Q: The target is a peptidase S1 domain-containing protein from Eubacteriales: MIGWGTATLGNPSMKKCAFCKYWYDPTCEMIAPSTAGRWKYKMGVKRPCRLKKNVEMKSSISCSNFECKL

The starting design is an 82-residue minibinder: SLALENFSDEELYRGERISASIIDRNFNKTDAFVQKQAKKGKFDAKAFAKFAKKVAPGYSEKEIIVFIDDVEQMWKAAVANN

Structure prediction before any mutation:
């Protein structure tokens, strides 16, 4: 892990694998709240995406099938 | 991949932030490019590098290597869905 990125709830910046219900993070340890309406995610972490045949996806990647888990 | 092994932690961190910024601003173009490349059936590293320079003209080749790697990852995901 090389650091935390940031995203804003309700903003396109939230469209990242780290915040996607299909990206493997069952304990939600790769994200955390920061300040009101802002979230952070661990950059550089790769985990399987169950919509993409468990292809490893970096936490910062986005796709058109994104569904926010928050 | 081998190019990324030569990056310092500082260079890699900066590359990750640059990649996230480019993707945030250019997702539709990047997704369209990736889907087009996935239909070709093989990876074309020169095409990916050329695309990265097109969408991120203010960055050096070294600064966008992480973004190129991220777009390749998006391509792998698109191929897996074919």
């Amino acid at each position: 892990m090389i650091g935390w990125g940031t995203a804003t709830l309700g903003n396109p910046s939230m469209k990242k694998c780290a915040f996607c219900k299909y990206w493997y993070d069952p304990t939600c340890e790769m994200i955390a709240p920061s300040t009101a309406g802002r979230w952070k995610y661990k950059m550089g972490v790769k985990r399987p995406c169950r919509l993409k045949k468990n292809v490893e996806m970096k936490s910062s990647i986005s796709c058109s099938n994104f569904e926010c888990k928050l | 991949s081998l190019a990324l092994e030569n990056f310092s932690d500082e260079e890699l961190y900066r590359g990750e932030r640059i990649s996230a910024s480019i993707i945030d601003r250019n997702f539709n173009k990047t997704d369209a490019f990736v889907q087009k490349q996935a239909k070709k059936g093989k990876f074309d590293a020169k095409a990916f590098a050329k695309f990265a320079k097109k969408v991120a003209p203010g960055y050096s080749e070294k600064e966008i290597i992480v973004f190129i790697d991220d777009v390749e990852q998006m391509w792998k995901a698109a191929v897996a869905n074919n």

How does it sit?

A: It binds through helices 2 and 4. On helix 2, L12, Y13, E16 and R17 cover target I2 and M43, while F27 lies against target S62 and C63. On helix 4, M74 meets target I61, and A77 meets target K52 and M57. Binder E16 and D70 form salt bridges with target K58, and binder D24 with target K16. Every structure here, and every gain, loss or neutral effect, is computed rather than measured.

Q: What happens with Q to L at position 73 and N to E at position 82?

A: The pair is predicted to improve binding greatly and becomes the working design. Q73 hydrogen-bonded to the backbone of target K58; leucine instead nestles against target M57, K58 and I61. Neither residue at 82 makes steady contact, so nonpolar packing at 73 is the likelier cause, though it is not isolated.

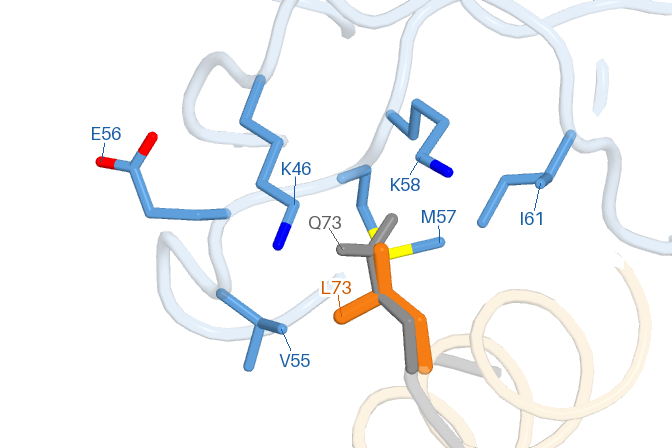
Q to L at position 73 near target M57, K58 and I61, with the old side chain gray, the new orange and the target's residues blue. The close-ups each come from a single predicted structure, whose polar contacts are dashed; the text follows the consensus of the predictions, so the two can differ.

Q: And E to D at position 16 with N to W at position 81?

A: Predicted binding is essentially unchanged, so neither is kept. The shorter acid retains the salt bridge to target K58 but loses a hydrogen bond to target S60. Tryptophan packs against target L51, K52 and N65, which asparagine only grazed, while binder L73 loses some packing. These effects may cancel.

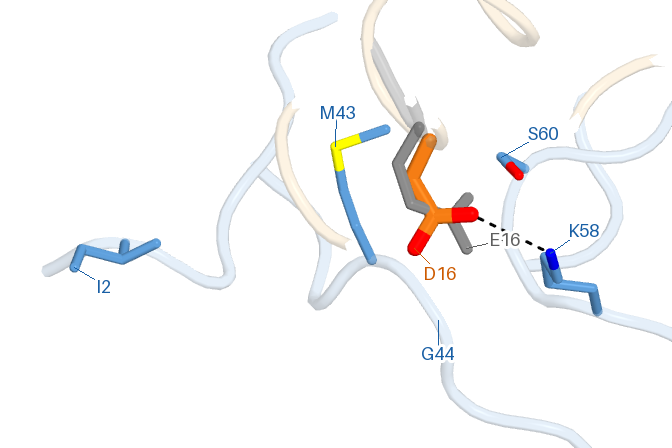
E to D at position 16 near target M43, K58 and S60.

Q: What about F to H at position 27 and N to I at position 81?

A: They are predicted to impair binding severely. F27 rested on target K15, S62, C63 and S64, whereas the smaller, more polar histidine only skims that area. I81 reaches target K52, but binder Y13 loses its hold on target M43 and the W4 backbone. Poorer coverage by helix 2 may be responsible.

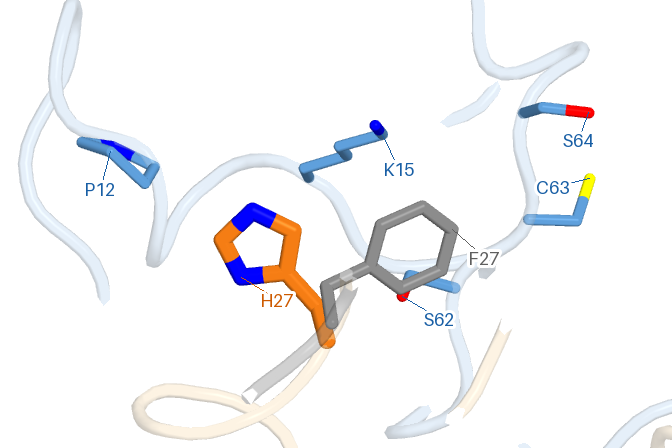
F to H at position 27 near target K15, S62 and C63.

Q: K to M at position 76 and A to K at position 80?

A: This mutant is predicted to impair binding sharply. Position 76 loses a faint contact with target V55. Position 80 keeps its backbone hydrogen bond to target K53 and shifts its packing from K53 to V55. Such small changes don't explain the drop, though the new lysine may be unwelcome among the target's own.

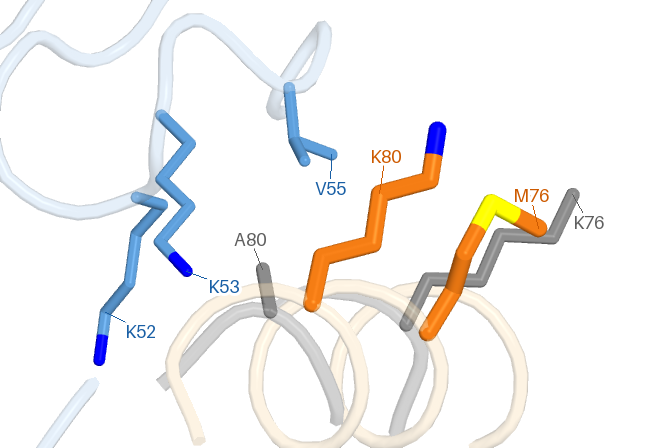
A to K at position 80 and K to M at position 76 near target K52, K53 and V55.

Q: Suppose we take F to R at position 27, A to D at position 47 and A to F at position 77?

A: Together they are predicted to improve binding, and the working design takes all three. Alanine at 77 touched target K52 and M57; phenylalanine also reaches C49, V55 and C63, plausibly filling a nonpolar hollow. The binder backbone at 77, 78 and 80 now hydrogen-bonds to target K52. R27 exchanges ring packing for hydrogen bonds to target S62 and the P12 and K15 backbones, but sits near the like charge of target K16. Position 47, on helix 3, makes no steady contact.

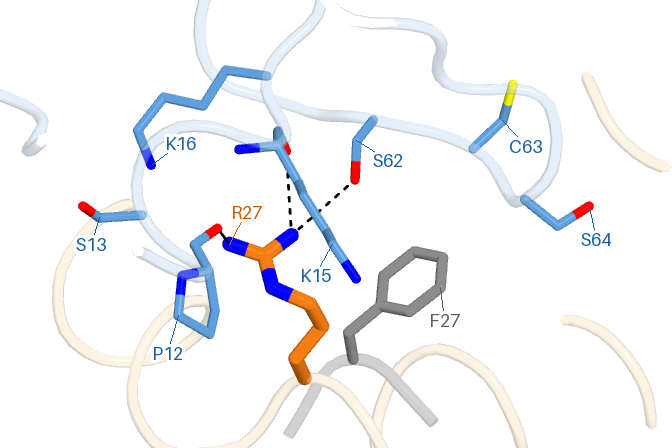
F to R at position 27 near target P12, K15, K16 and S62.

Q: How about E to L at position 16 and A to S at position 80?

A: The pair is predicted to impair binding heavily, leaving no reliable binding arrangement. Leucine cannot replace the salt bridge to target K58, which both E and D made. That is a plausible cause, although position 80, which bonded to target K52 through its backbone, changes too.

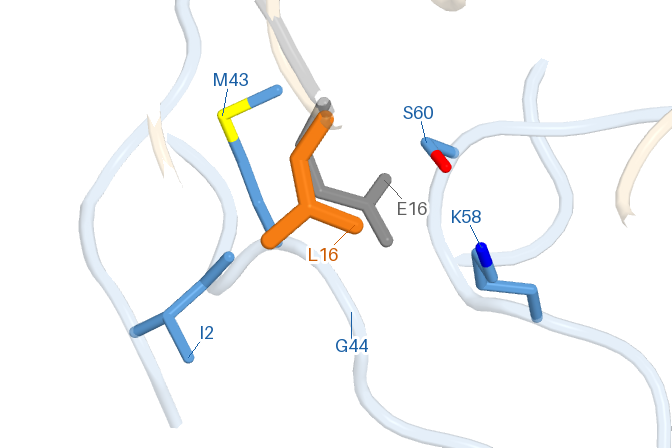
E to L at position 16 near target M43 and K58, overlaid on the earlier pose.

Q: R to L at position 27, L to R at position 73 and A to P at position 78?

A: These are predicted to impair binding drastically, and the binder's placement becomes uncertain. Each is suspect: leucine lacks arginine's hydrogen-bonding group, R73 would bring positive charge beside target K58, and proline could distort helix 4 where it bonds to target K52.

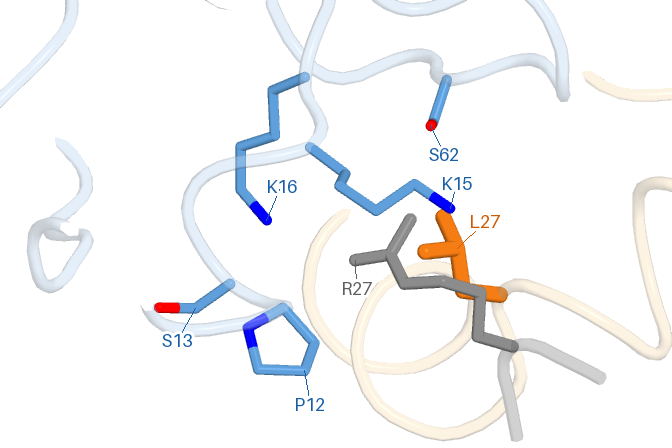
R to L at position 27 near target P12, K15 and S62.

Q: What of E to V at position 16 with L to A at position 73?

A: They are predicted to impair binding greatly. The binder adopts a different pose, with V16 against target K69 and L70 and A73 against target K21. Both original residues touched target K58, so removing the acid and trimming the leucine probably undermines that anchor.

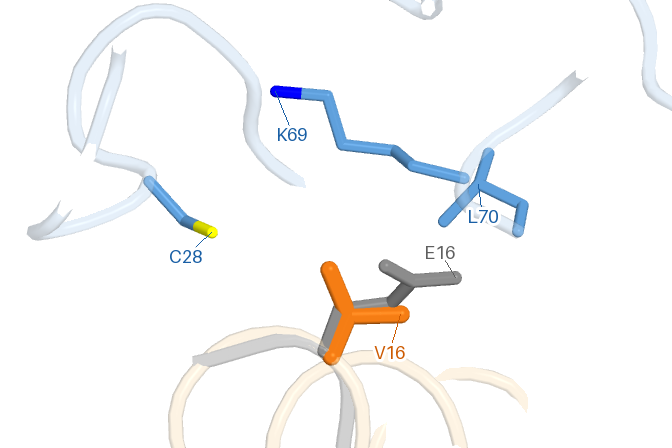
E to V at position 16 near target C28, K69 and L70, with the old binder overlaid on the new pose.

Q: L to K at position 12, Y to W at position 13 and F to G at position 77?

A: This combination is predicted to impair binding. K12 gives up a slight contact with target I2. W13 still covers target G3 and M43 and adds M1, but loses I2 and tyrosine's hydrogen bond to the W4 backbone. Glycine, with no side chain, largely vacates the surface F77 covered. Both helices lose contacts, so the cost may be shared.

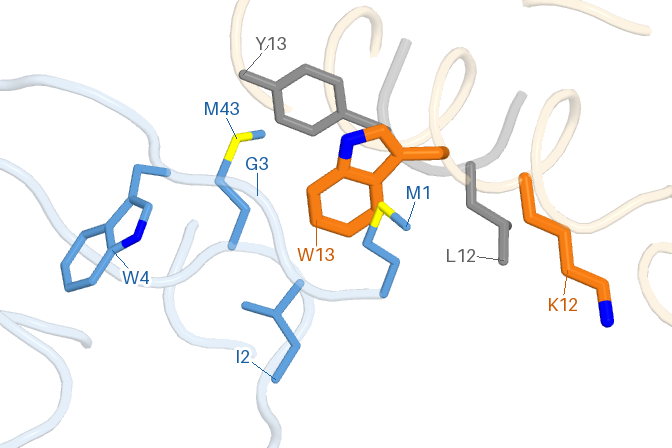
Y to W at position 13 and L to K at position 12 near target I2, W4 and M43.

Q: And D to M at position 70 with E to S at position 82?

A: Here the edits are predicted to impair binding severely, with no dependable pose. D70 packed against target I61 and neutralized K58, while E82 only brushed target L51 and K52. The missing salt bridge is the more likely cause.

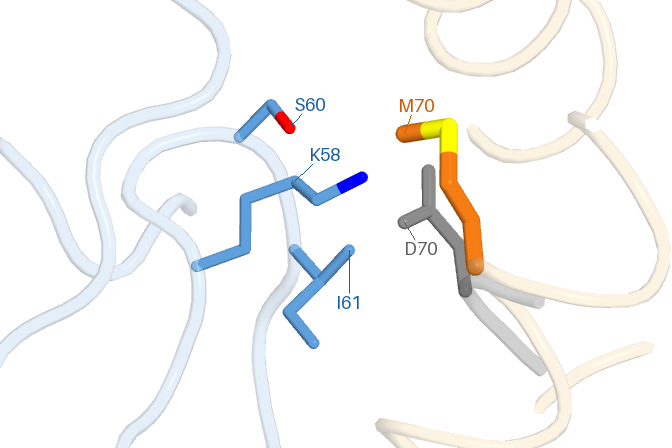
D to M at position 70 near target K58 and I61, overlaid on the earlier pose.

Q: Y to D at position 13 and E to Y at position 82?

A: The mutant is predicted to impair binding sharply and has no well-defined placement. Y13 spread over target I2, G3 and M43, an uncharged patch that probably suits a ring better than a short acid. The edit at 82 may contribute.

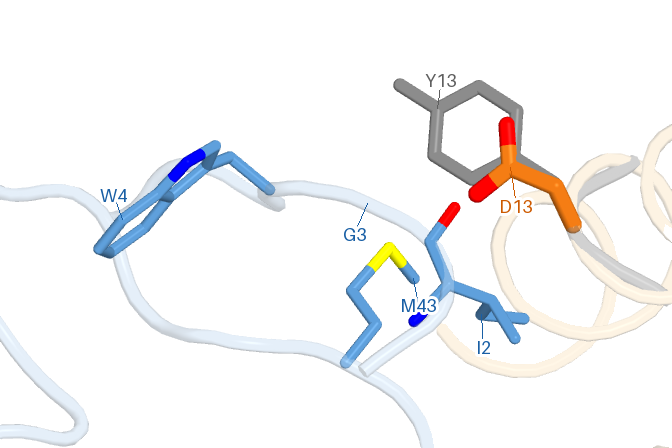
Y to D at position 13 near target I2, G3 and M43, overlaid on the earlier pose.

Q: What follows from R to F at position 27, L to Q at position 73 and F to A at position 77?

A: Restoring these starting residues is predicted to impair binding greatly. F27 packs on target K15, S62 and C63, and Q73 hydrogen-bonds to the target's E56 and K58 backbones. But A77 cannot reach target C49, V55 or C63, and the binder's backbone bonds to target K52 disappear. The new polar contacts apparently don't compensate.

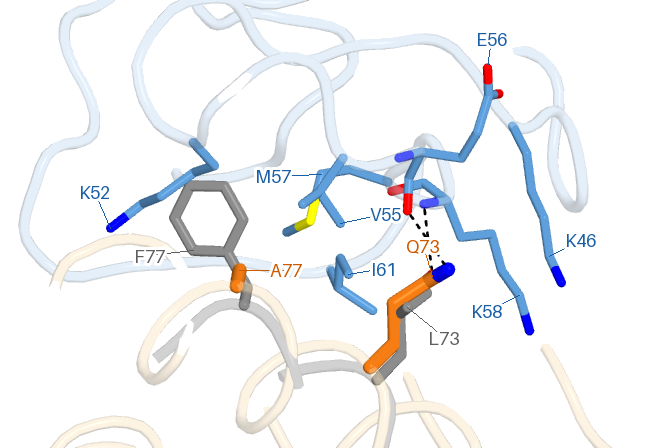
L to Q at position 73 and F to A at position 77 near target K52, M57 and K58.

Q: F to L at position 77 with E to R at position 82?

A: These too are predicted to impair binding heavily, and no convincing pose emerges. Leucine may fill less of the space between target C49, V55 and M57, while arginine reverses a charge near target K52. The two effects can't be separated.

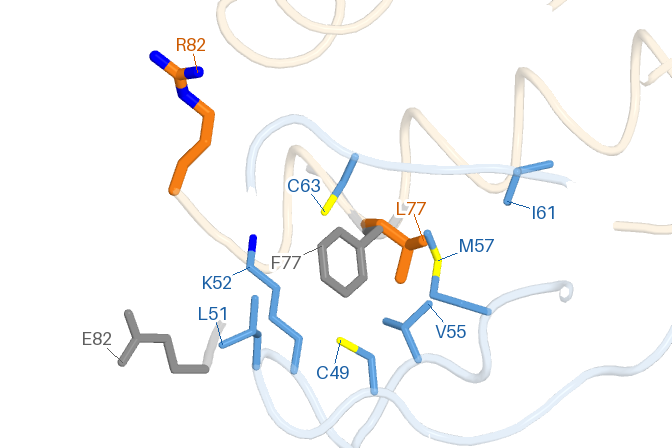
F to L at position 77 and E to R at position 82 near target C49, K52 and M57, overlaid on the earlier pose.

Q: L to K at position 73 and M to S at position 74?

A: The pair is predicted to impair binding drastically, leaving the interface unresolved. Both original side chains packed on target I61. Polar replacements likely strip that nonpolar cover, and lysine could repel target K58.

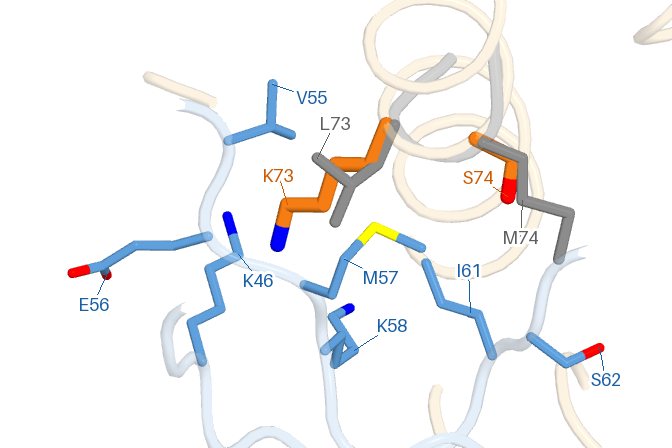
L to K at position 73 and M to S at position 74 near target K58 and I61, overlaid on the earlier pose.

Q: How do R to K at position 27 and M to F at position 74 fare?

A: They are predicted to impair binding severely, with no trustworthy pose. Lysine keeps the positive charge near target K16 but has less hydrogen-bonding capacity than arginine. A rigid ring at 74 might also crowd target I61 where flexible methionine fitted.

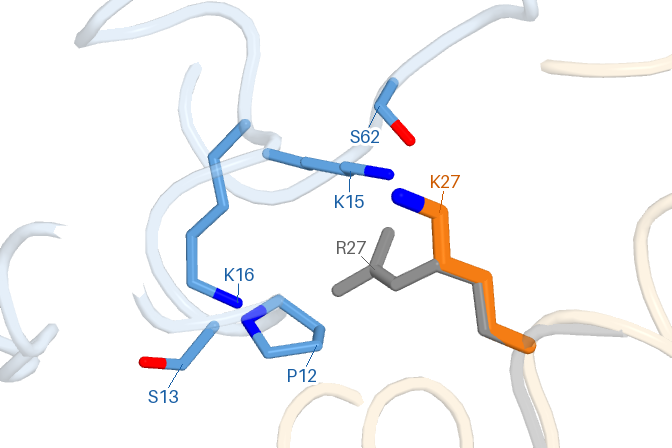
R to K at position 27 near target K15, K16 and S62, overlaid on the earlier pose.

Q: A to G at position 20 and D to N at position 69?

A: This mutant is predicted to impair binding greatly, and its placement is unclear. A20 only grazed target Y41 and M43, and D69 had no steady contact, so contacts explain little. Glycine may destabilize helix 2.

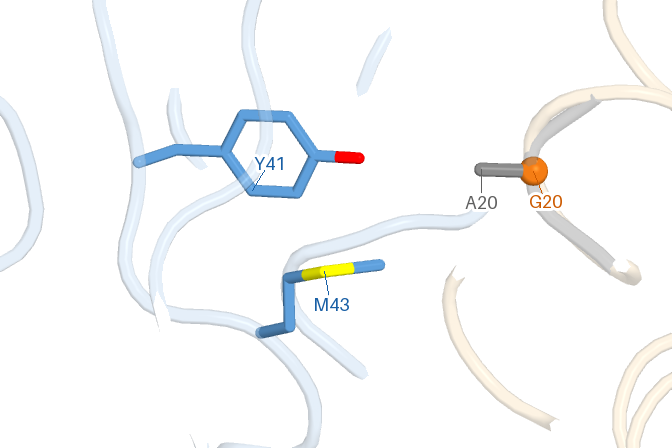
A to G at position 20 near target Y41 and M43, overlaid on the earlier pose.

Q: And R to F at position 27 with F to A at position 77?

A: The two are predicted to impair binding sharply, even with L73 in place. F27 packs on target S62 and C63 in place of arginine's hydrogen bonds. A77 touches only target K52 and M57, and the backbone bonds to K52 vanish again.

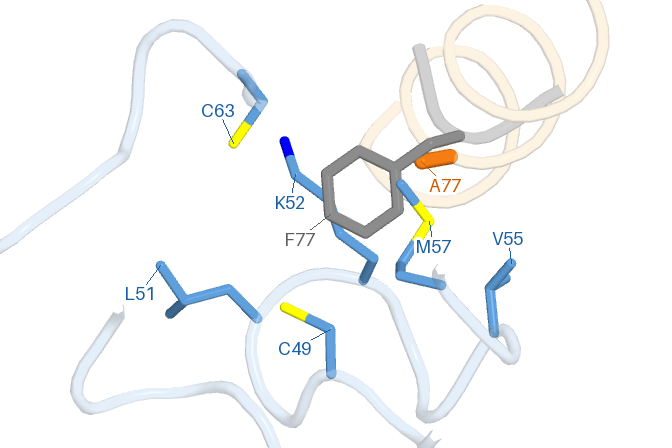
F to A at position 77 near target C49, K52, V55 and M57.

Q: What about L to E at position 4 with R to F at position 27?

A: They are predicted to improve binding, and both enter the working design. L4, on helix 1, had no steady contact, but glutamate forms a salt bridge with target K46. F27 packs on target K15, S62 and C63 without placing a charge near K16. Either edit could help. Since F27 is compatible with a gain, the previous mutant's loss probably came from removing F77.

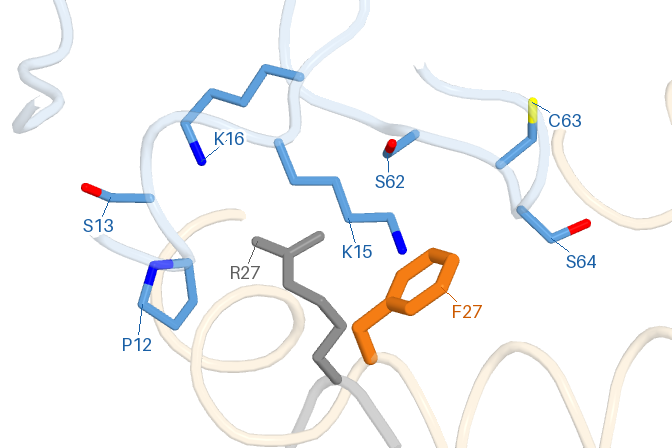
R to F at position 27 near target K15, K16, S62 and C63.

Q: R to L at position 17, I to R at position 68 and F to A at position 77?

A: This set is predicted to impair binding heavily. Position 17 packs on target M43 either way, and 68 makes no steady contact. A77 once more gives up target C49, V55 and C63, along with the backbone bonds to K52, making it the likeliest cause.

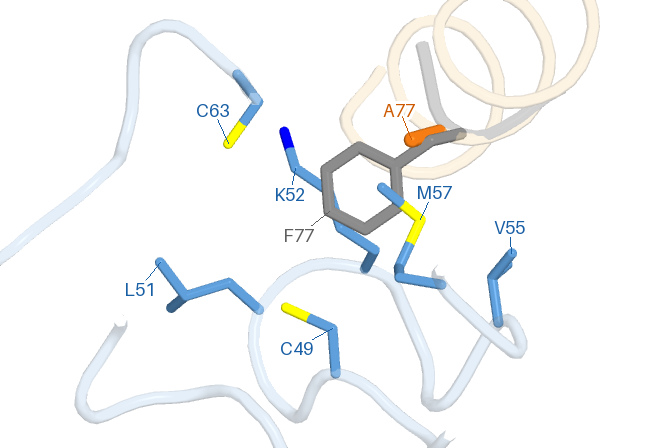
F to A at position 77 near target C49, V55 and C63.

Q: Which design comes out best overall?

A: The working design, which keeps F27 and gains E4, D47, L73, F77 and E82. It is predicted to bind far better than the start, with a confidently modelled interface: SLAEENFSDEELYRGERISASIIDRNFNKTDAFVQKQAKKGKFDAKDFAKFAKKVAPGYSEKEIIVFIDDVELMWKFAVANE

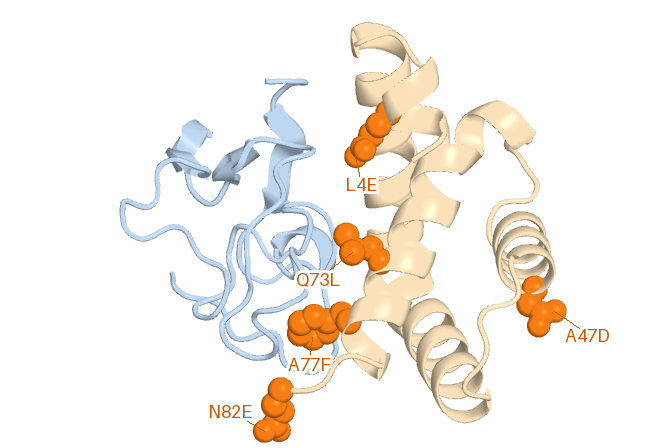
The final complex, target pale blue and binder pale orange, with side chains that differ from the start as orange spheres.

Q: What does this target want from a binder?

A: The predictions favor nonpolar packing flanked by acids, though the edits always came in groups. On helix 4, they favor phenylalanine at 77 against target C49, V55, M57 and C63, with L73 and M74 covering target I61. On helix 2, they favor tyrosine at 13 over target I2 and M43, and phenylalanine at 27, where arginine can also serve. Acids at binder positions 16 and 70 pair with target K58, at 24 with K16, and at 4 with K46.

They argue against shrinking position 77, removing the acids around target K58, adding positive charge at 73, 80 or 82, and putting glycine or proline into the contacting helices.